# Side-chain choices for a nanobody against a DUF4249 protein

The target was a DUF4249 family protein from Ignavibacteria.

Target sequence: MKKFLEILLITTMLLFFSLSCREEVIEPNIFVENVNDPVQLNERNSYTFLLNANSFSMDLTVFPFINSSRSRISVTLIDYQAGYAKLTIQDYDNRERYTYFAAEDISLYTDIIDGYIPESVIIRTEDFSGKIKIELRKSL

Starting nanobody: QVQLVESGGGLVQPGGRLRLSCAASGFTHPPSVVVWYRQSPGTERELVAAIFSKFDSTDYGDSVKGRFTISRDNAKTTVYLEMNSLKPEDTATYYCSAQNGSKVYWGRGTQVTVSS

Predicted starting complex, target first:
């Protein structure tokens, strides 16, 4: 009887801890505090763009250092309010090989880019409000 | 369940006009953006125009800006592409695409041919 009650109490406390330990959705490096001041990490085989935007319009061209014809794109957008972000990827011939629009909350969008080396990445925003992270990384 | 059906393509002379329609069905929530793309044989797909659900804002490809207009009906189930001052270079298969969260949907396309 007492051992049953103690086991039940411990089990109940473990359930409460698991429920109380529910992880908040905190996205690493998406919370750039400076408003309208994008942060970029342009590394070998990895490009990251972070922006905390409030009614922000910009047009940015980046030349990533990706030496592969196979890469992965990832987009996360939280706290979306207005406007949009546009992602364009071009090859060596300035052909637009990829286009993606971000205009709502996006927990995680991913896609594979295959068959060309991304020569340039164009990130444009138009009256955009939200916190966005864009990644382009070499895919294995 | 989700379907995008393009219509309104055809043969037209240079300087002419056409209106394309993209009828959407089966969405639980309206797409955040609907996009018209086009593709000619031997080329990559090209952005033509986009319309966003928030405030009906729009974006256009440089080659069509000023000649094409994207719009949406009041029920927000059909997206239109008004094509004016058509050129032979506008000859392509035109595709409707819709973005809804982490998913992208495509129609089967409608052919536009601009020829003398």
């Amino acid at each position: 009887m007492k051992k049953f009650l103690e086991i039940l109490l411990i089990t109940t406390m473990l359930l409460f801890f698991s429920l109380s330990c529910r992880e908040e959705v905190i996205e690493p490096n998406i919370f750039v505090e400076n408003v309208n001041d994008p942060v970029q990490l342009n590394e070998r085989n990895s490009y990251t763009f972070l922006l905390n935007a409030n009614s922000f319009s910009m047009d940015l061209t980046v030349f990533p250092f990706i030496n592969s014809s196979r890469s992965r794109i990832s987009v996360t957008l939280i706290d979306y309010q207005a406007g949009y972000a546009k992602l364009t990827i071009q090859d060596y011939d300035n052909r637009e090989r990829y286009t993606y629009f971000a205009a709502e909350d996006i927990s995680l969008y991913t896609d594979i880019i295959d068959g060309y080396i991304p020569e340039s990445v164009i990130i444009r925003t138009e009256d955009f409000s939200g916190k966005i992270k864009i990644e382009l990384r070499k895919s294995l | 369940q989700v379907q995008l059906v393009e219509s309104g393509g055809g043969l037209v002379q240079p300087g002419g006009r056409l209106r394309l329609s993209c009828a959407a069905s089966g969405f639980t929530h309206p797409p955040s953006v609907v996009v018209w793309y086009r593709q000619s044989p031997g080329t990559e797909r090209e952005l033509v125009a986009a319309i966003f659900s928030k405030f009906d804002s729009t974006d256009y490809g440089d080659s069509v800006k000023g000649r094409f207009t994207i719009s949406r009906d009041n029920a927000k189930t059909t997206v239109y592409l008004e094509m004016n001052s058509l050129k032979p270079e506008d000859t392509a298969t035109y595709y409707c695409s819709a973005q809804n969260g982490s998913k992208v949907y495509w129609g089967r396309g409608t052919q536009v041919t601009v020829s003398s």

The site combined strands, carrying the target's Tyr84, Phe101, Tyr109 and several basic residues, with loops that included Glu104 and Leu108. All structures and changes in binding were computed, not measured. Each trial altered the incumbent, the best nanobody so far. Numbering is sequential along each chain, without an antibody scheme.

## Trial 1: Ser32→Phe

With Ser32→Phe applied, predicted binding was greatly reduced. In CDR1, Ser32 had hydrogen-bonded to target Glu104. Phenylalanine touched target Phe101, Ala103 and Glu104 but could not supply that bond, and binder Asp59 lost its hydrogen bond to target Tyr84. The disturbance beyond position 32 may have mattered.

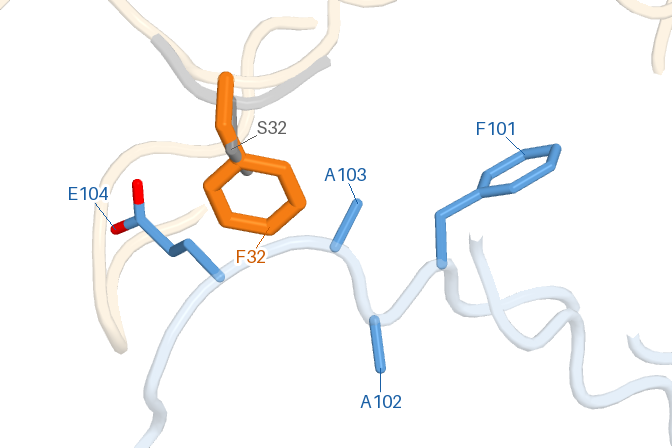
Ser32→Phe, with the old side chain in gray, the new one in orange, and target Phe101 through Glu104 in blue. Throughout, dashed lines are the polar contacts of just the one model drawn; only those that persist from model to model count as bonds in the text.

## Trial 2: Ser32→Gln

Ser32→Gln sharply weakened predicted binding. Glutamine can form hydrogen bonds, but reaches farther than the serine that met target Glu104. The variant could not be placed reliably, leaving the cause uncertain.

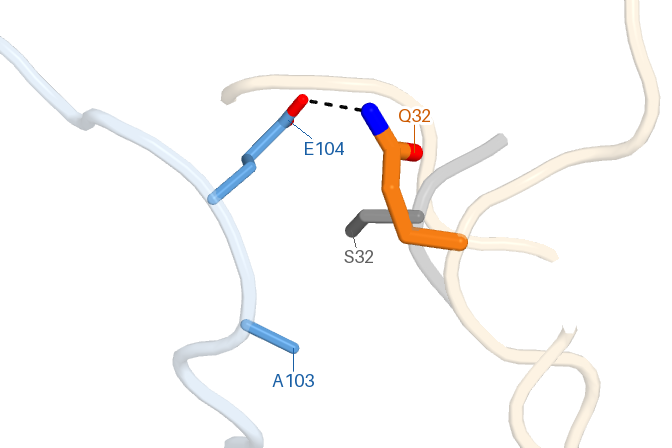
Ser32→Gln beside target Ala103 and Glu104.

## Trial 3: Phe52→Asp

Under Phe52→Asp, interaction was predicted to be strongly disfavoured. This CDR2 ring had rested against target Tyr84, Phe101 and Ala103. No dependable complex emerged with aspartate, plausibly because burying a charge among those largely nonpolar side chains is costly.

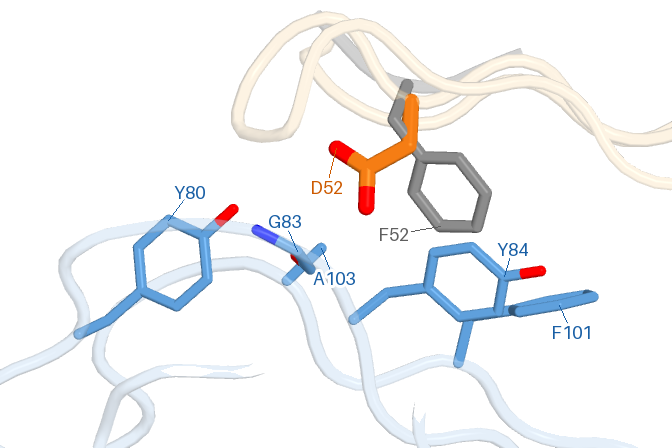
Phe52→Asp, overlaid on the earlier pose, near target Tyr84, Phe101 and Ala103.

## Trial 4: Phe52→Val

With Phe52→Val, predicted binding was enhanced, and this variant became the incumbent. Valine kept contact with target Tyr84 and Phe101 while giving up Ala103. Binder Ser57 replaced Asp59 in packing against target Tyr84, and binder Lys54 lost a hydrogen bond to the target's Gln81 backbone. A compact hydrophobic group apparently suited the two rings better.

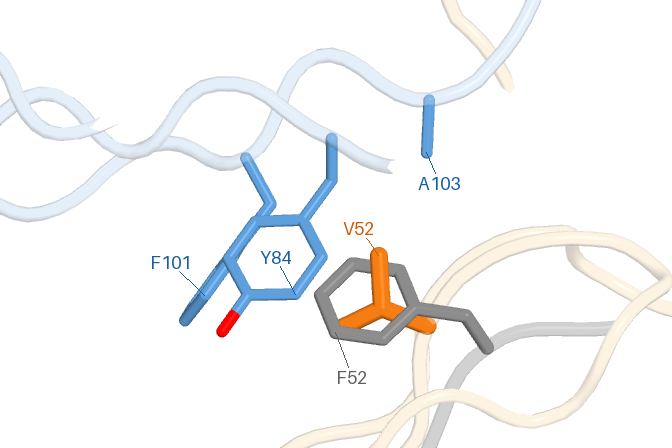
Phe52→Val with target Tyr84, Phe101 and Ala103.

## Trial 5: Phe55→Val/Thr58→Arg

Phe55→Val/Thr58→Arg greatly weakened modelled binding. In CDR2, Val55 retained contact with target Ala82 and added Gly83. Thr58 had grazed target Tyr84, whereas arginine found no stable partner. Binder Val52 also lost target Phe101, a possible cost that could not be assigned to either substitution.

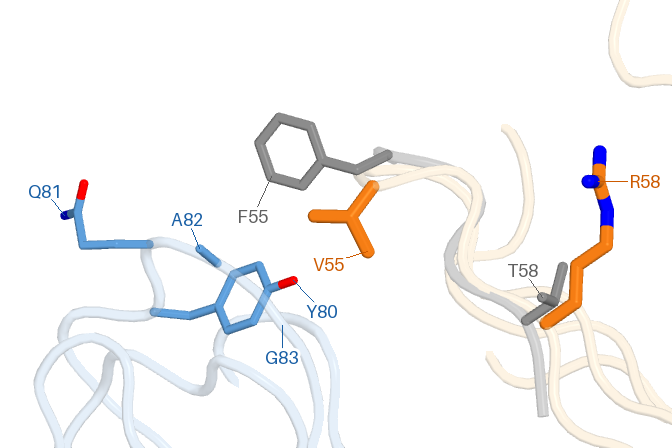
Phe55→Val/Thr58→Arg with target Tyr80 through Gly83.

## Trial 6: Ala50→Phe/Gln99→Leu

Under Ala50→Phe/Gln99→Leu, the computed interaction was heavily disfavoured. Position 50 in CDR2 now reached target Tyr84 as well as Phe101. In CDR3, Leu99 touched target Tyr100 and Phe101 but lacked glutamine's hydrogen bond to the Phe101 backbone. Binder Asp59 also lost its salt bridge to target Lys86. The new packing may not have repaid these polar losses.

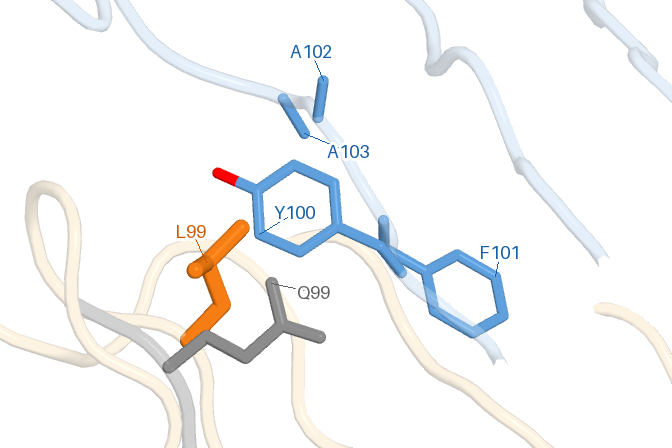
Gln99→Leu beside target Tyr100 through Ala103.

## Trial 7: Val52→Met/Asp59→Ser

With Val52→Met/Asp59→Ser applied in CDR2, expected binding fell steeply. Methionine kept valine's partners and added target Ala103. Serine still touched target Phe101 but lost aspartate's salt bridges to Lys86 and Arg124 and its hydrogen bond to Tyr84. That network was a likely factor, although this pair did not isolate it.

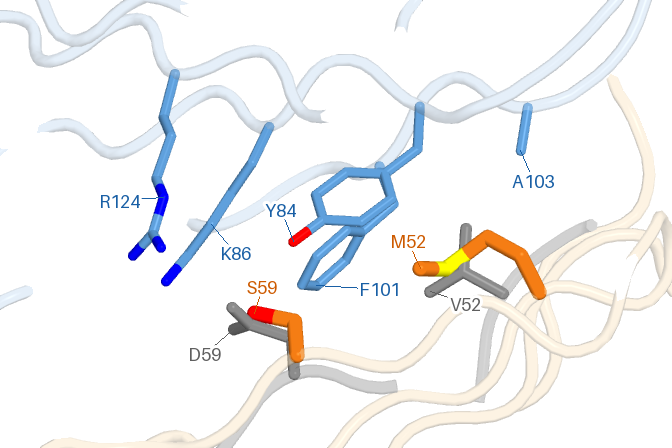
Val52→Met/Asp59→Ser with target Tyr84, Lys86, Phe101 and Arg124.

## Trial 8: Val35→Tyr/Ala50→Met

Val35→Tyr/Ala50→Met severely weakened predicted binding. Both small residues, in CDR1 and CDR2 respectively, had lain against target Phe101. Enlarging them together may have crowded that ring, but there was no trustworthy pose to check.

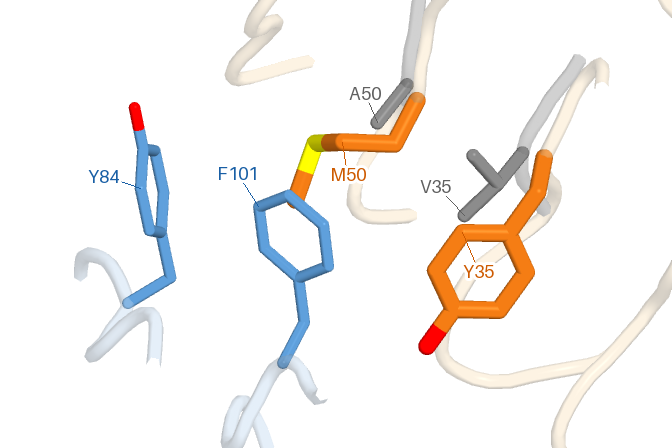
Val35→Tyr/Ala50→Met near target Tyr84 and Phe101.

## Trial 9: Ser53→Phe

Under Ser53→Phe, the predicted interaction was essentially unaffected, and the incumbent stayed. This CDR2 serine had only brushed target Tyr80, Gly83 and Ala103, and phenylalanine made no lasting contact. Nearby packing shifted, but the position itself seemed peripheral.

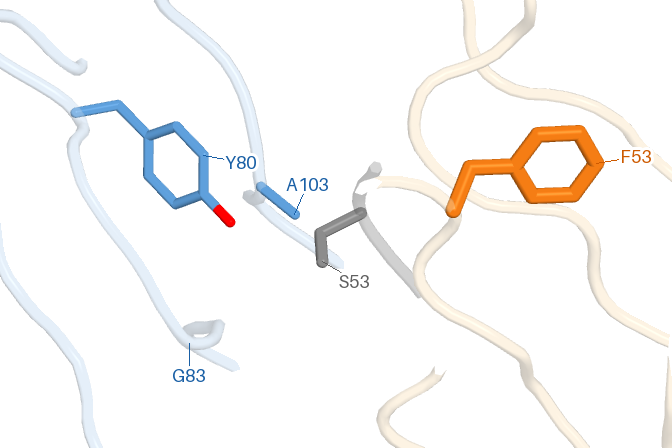
Ser53→Phe with target Tyr80, Gly83 and Ala103.

## Trial 10: Val52→Trp

With Val52→Trp, modelled binding was greatly reduced, and the complex could not be positioned confidently. Tryptophan was probably too large for the space valine occupied against target Tyr84 and Phe101, consistent with valine's advantage over phenylalanine.

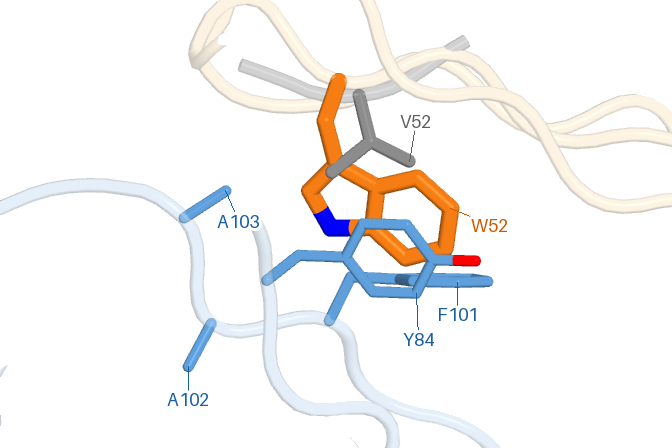
Val52→Trp, overlaid on the earlier pose, near target Tyr84 and Phe101.

## Trial 11: His29→Ser/Asn100→His

His29→Ser/Asn100→His improved predicted binding, and both substitutions were carried forward. Position 29 in CDR1 had no persistent target contact before or after, while position 100 in CDR3 only skimmed target Glu104 either way. The contacts did not explain the gain.

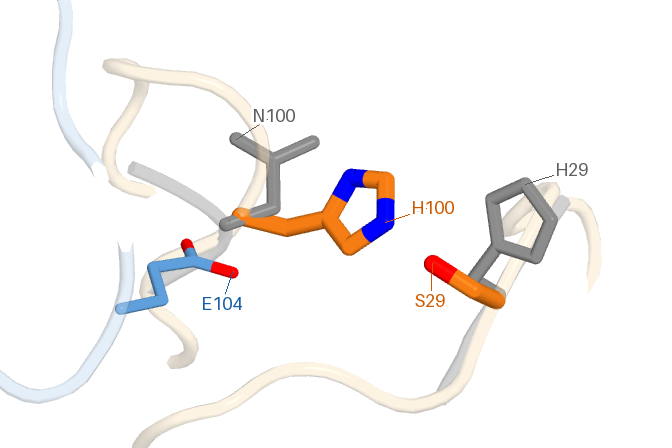
His29→Ser/Asn100→His with target Glu104.

## Trial 12: Ser32→Glu/Gln99→Leu

Under Ser32→Glu/Gln99→Leu, interaction was expected to be strongly disfavoured. No reliable pose resulted, so the explanation rests on chemistry. Glutamate could repel serine's former partner, target Glu104, and leucine's side chain cannot hydrogen-bond to the target's Phe101 backbone as glutamine had.

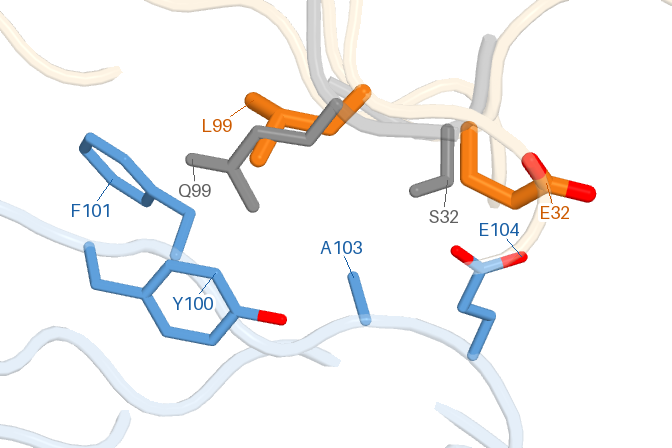
Ser32→Glu/Gln99→Leu near target Tyr100, Phe101 and Glu104.

## Trial 13: Gln99→Phe

With Gln99→Phe applied, predicted binding was reduced. The ring met target Tyr100 and Phe101, but the backbone hydrogen bond disappeared, and binder Val52 and Asp59 both lost contact with target Phe101. Aromatic packing seemed a poor replacement for glutamine's amide.

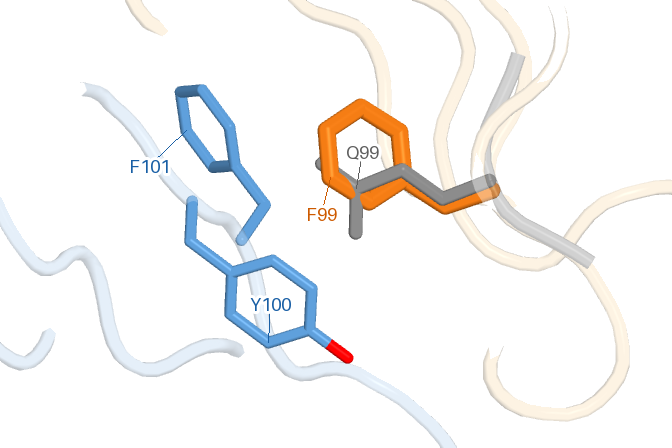
Gln99→Phe beside target Tyr100 and Phe101.

## Trial 14: Gln99→Lys

Gln99→Lys greatly weakened computed binding. Lysine stayed against target Tyr100 without bonding to the Phe101 backbone, and binder framework residue Glu44 lost its salt bridge to target Arg97. Being long and polar was apparently not enough here.

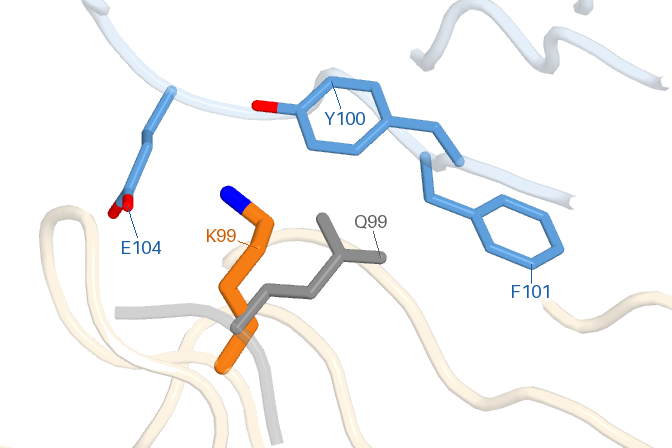
Gln99→Lys with target Tyr100, Phe101 and Glu104.

## Trial 15: Val52→Leu/Thr58→Trp

Under Val52→Leu/Thr58→Trp, the modelled interaction was strongly disfavoured. Leucine touched the same target rings as valine, while Trp58 found no steady partner. Binder Ser57 lost target Tyr84, although binder Ser102 gained a hydrogen bond to the target's Ser107 backbone. Extra bulk at either position may have unsettled CDR2.

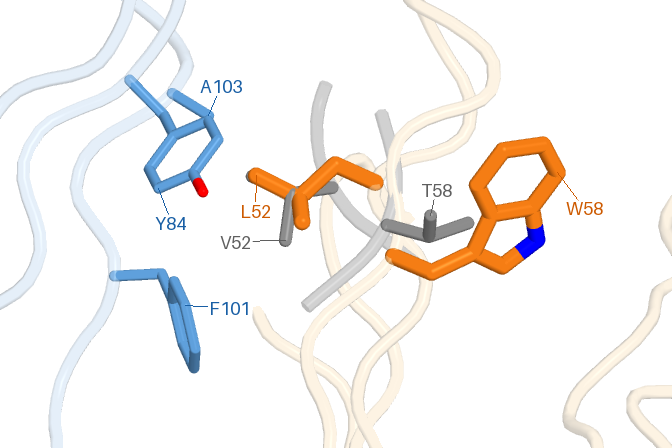
Val52→Leu/Thr58→Trp with target Tyr84, Phe101 and Ala103.

## Trial 16: Ser102→Leu

With Ser102→Leu, predicted binding was enhanced, giving a new incumbent. This CDR3 serine had scarcely reached the target stretch from Ile106 to Tyr109. Leucine settled against target Leu108 and Tyr109, probably burying nonpolar surface that serine left exposed. Binder Glu44 also gained contact with target Arg95.

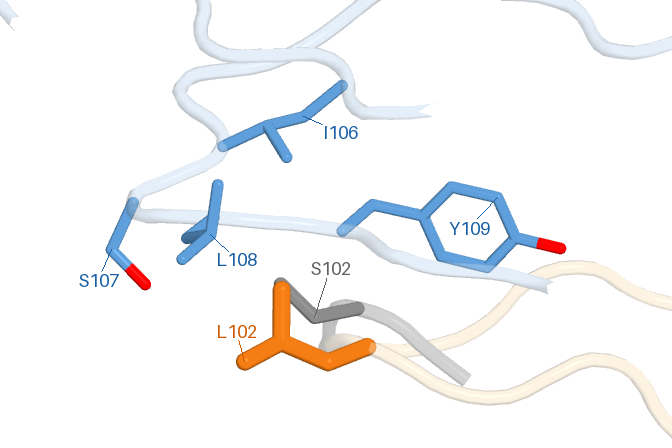
Ser102→Leu beside target Ile106 through Tyr109.

## Trial 17: Ser32→Tyr

Ser32→Tyr had little effect on predicted binding, so serine was retained. Tyrosine lay against target Glu104 without serine's hydrogen bond, suggesting that neither the bond nor small size was essential. The contrast with phenylalanine could reflect tyrosine's hydroxyl or the intervening changes to the incumbent.

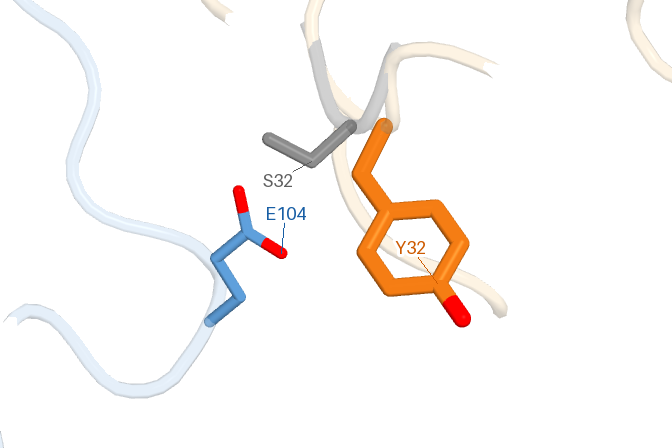
Ser32→Tyr beside target Glu104.

## Trial 18: Asp59→Ser

Under Asp59→Ser, interaction was predicted to be disfavoured. Serine touched target Tyr84 and Phe101, but the hydrogen bond to Tyr84 and the salt bridges to Lys86 and Arg124 were gone. Binder Leu102 also lost target Leu108. Tested alone, this substitution supported the value of a negative charge facing the basic pair.

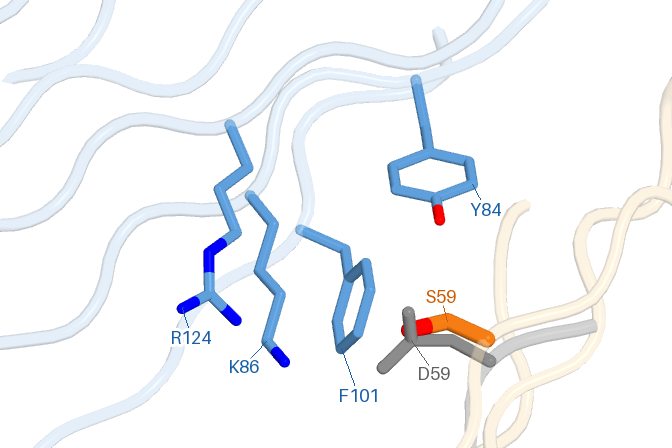
Asp59→Ser with target Tyr84, Lys86, Phe101 and Arg124.

## What this target wants from a binder

The best design came from trial 16 and carried His29→Ser/Phe52→Val/Asn100→His/Ser102→Leu. Its predicted binding was far better than the starting nanobody's, and its interface was modelled with confidence.

Final sequence: QVQLVESGGGLVQPGGRLRLSCAASGFTSPPSVVVWYRQSPGTERELVAAIVSKFDSTDYGDSVKGRFTISRDNAKTTVYLEMNSLKPEDTATYYCSAQHGLKVYWGRGTQVTVSS

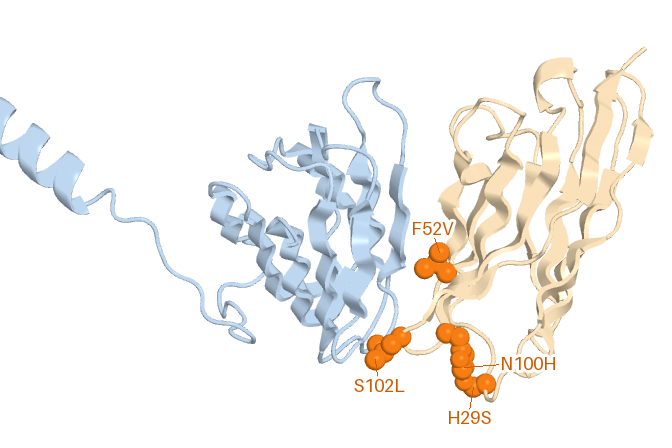
The final complex, with the target in pale blue, the binder in pale orange, and side chains differing from the start as orange spheres.

The predictions favour a close hydrophobic fit around target Phe101, supplied by binder Val33, Val35, Leu47, Ala50 and Val52. Valine was the best residue tried at position 52, and leucine at 102 extended the packing to target Leu108 and Tyr109.

They also favour specific polar partners: binder Asp59 for target Tyr84, Lys86 and Arg124, and binder Gln99 for the target's Phe101 backbone. The best design kept binder Glu44 paired with target Arg97, and binder Ser32 with target Glu104, although tyrosine was tolerated at 32. Binder Ser29 and His100 helped as a pair, for unclear reasons.

The predictions argue against aspartate or large rings at binder position 52, enlarging 35 and 50 together, phenylalanine or glutamine at 32, and replacing Asp59 or Gln99. Large residues at 58 fared poorly too, but were never tested alone. Added packing generally failed to compensate when a well-placed polar interaction was lost.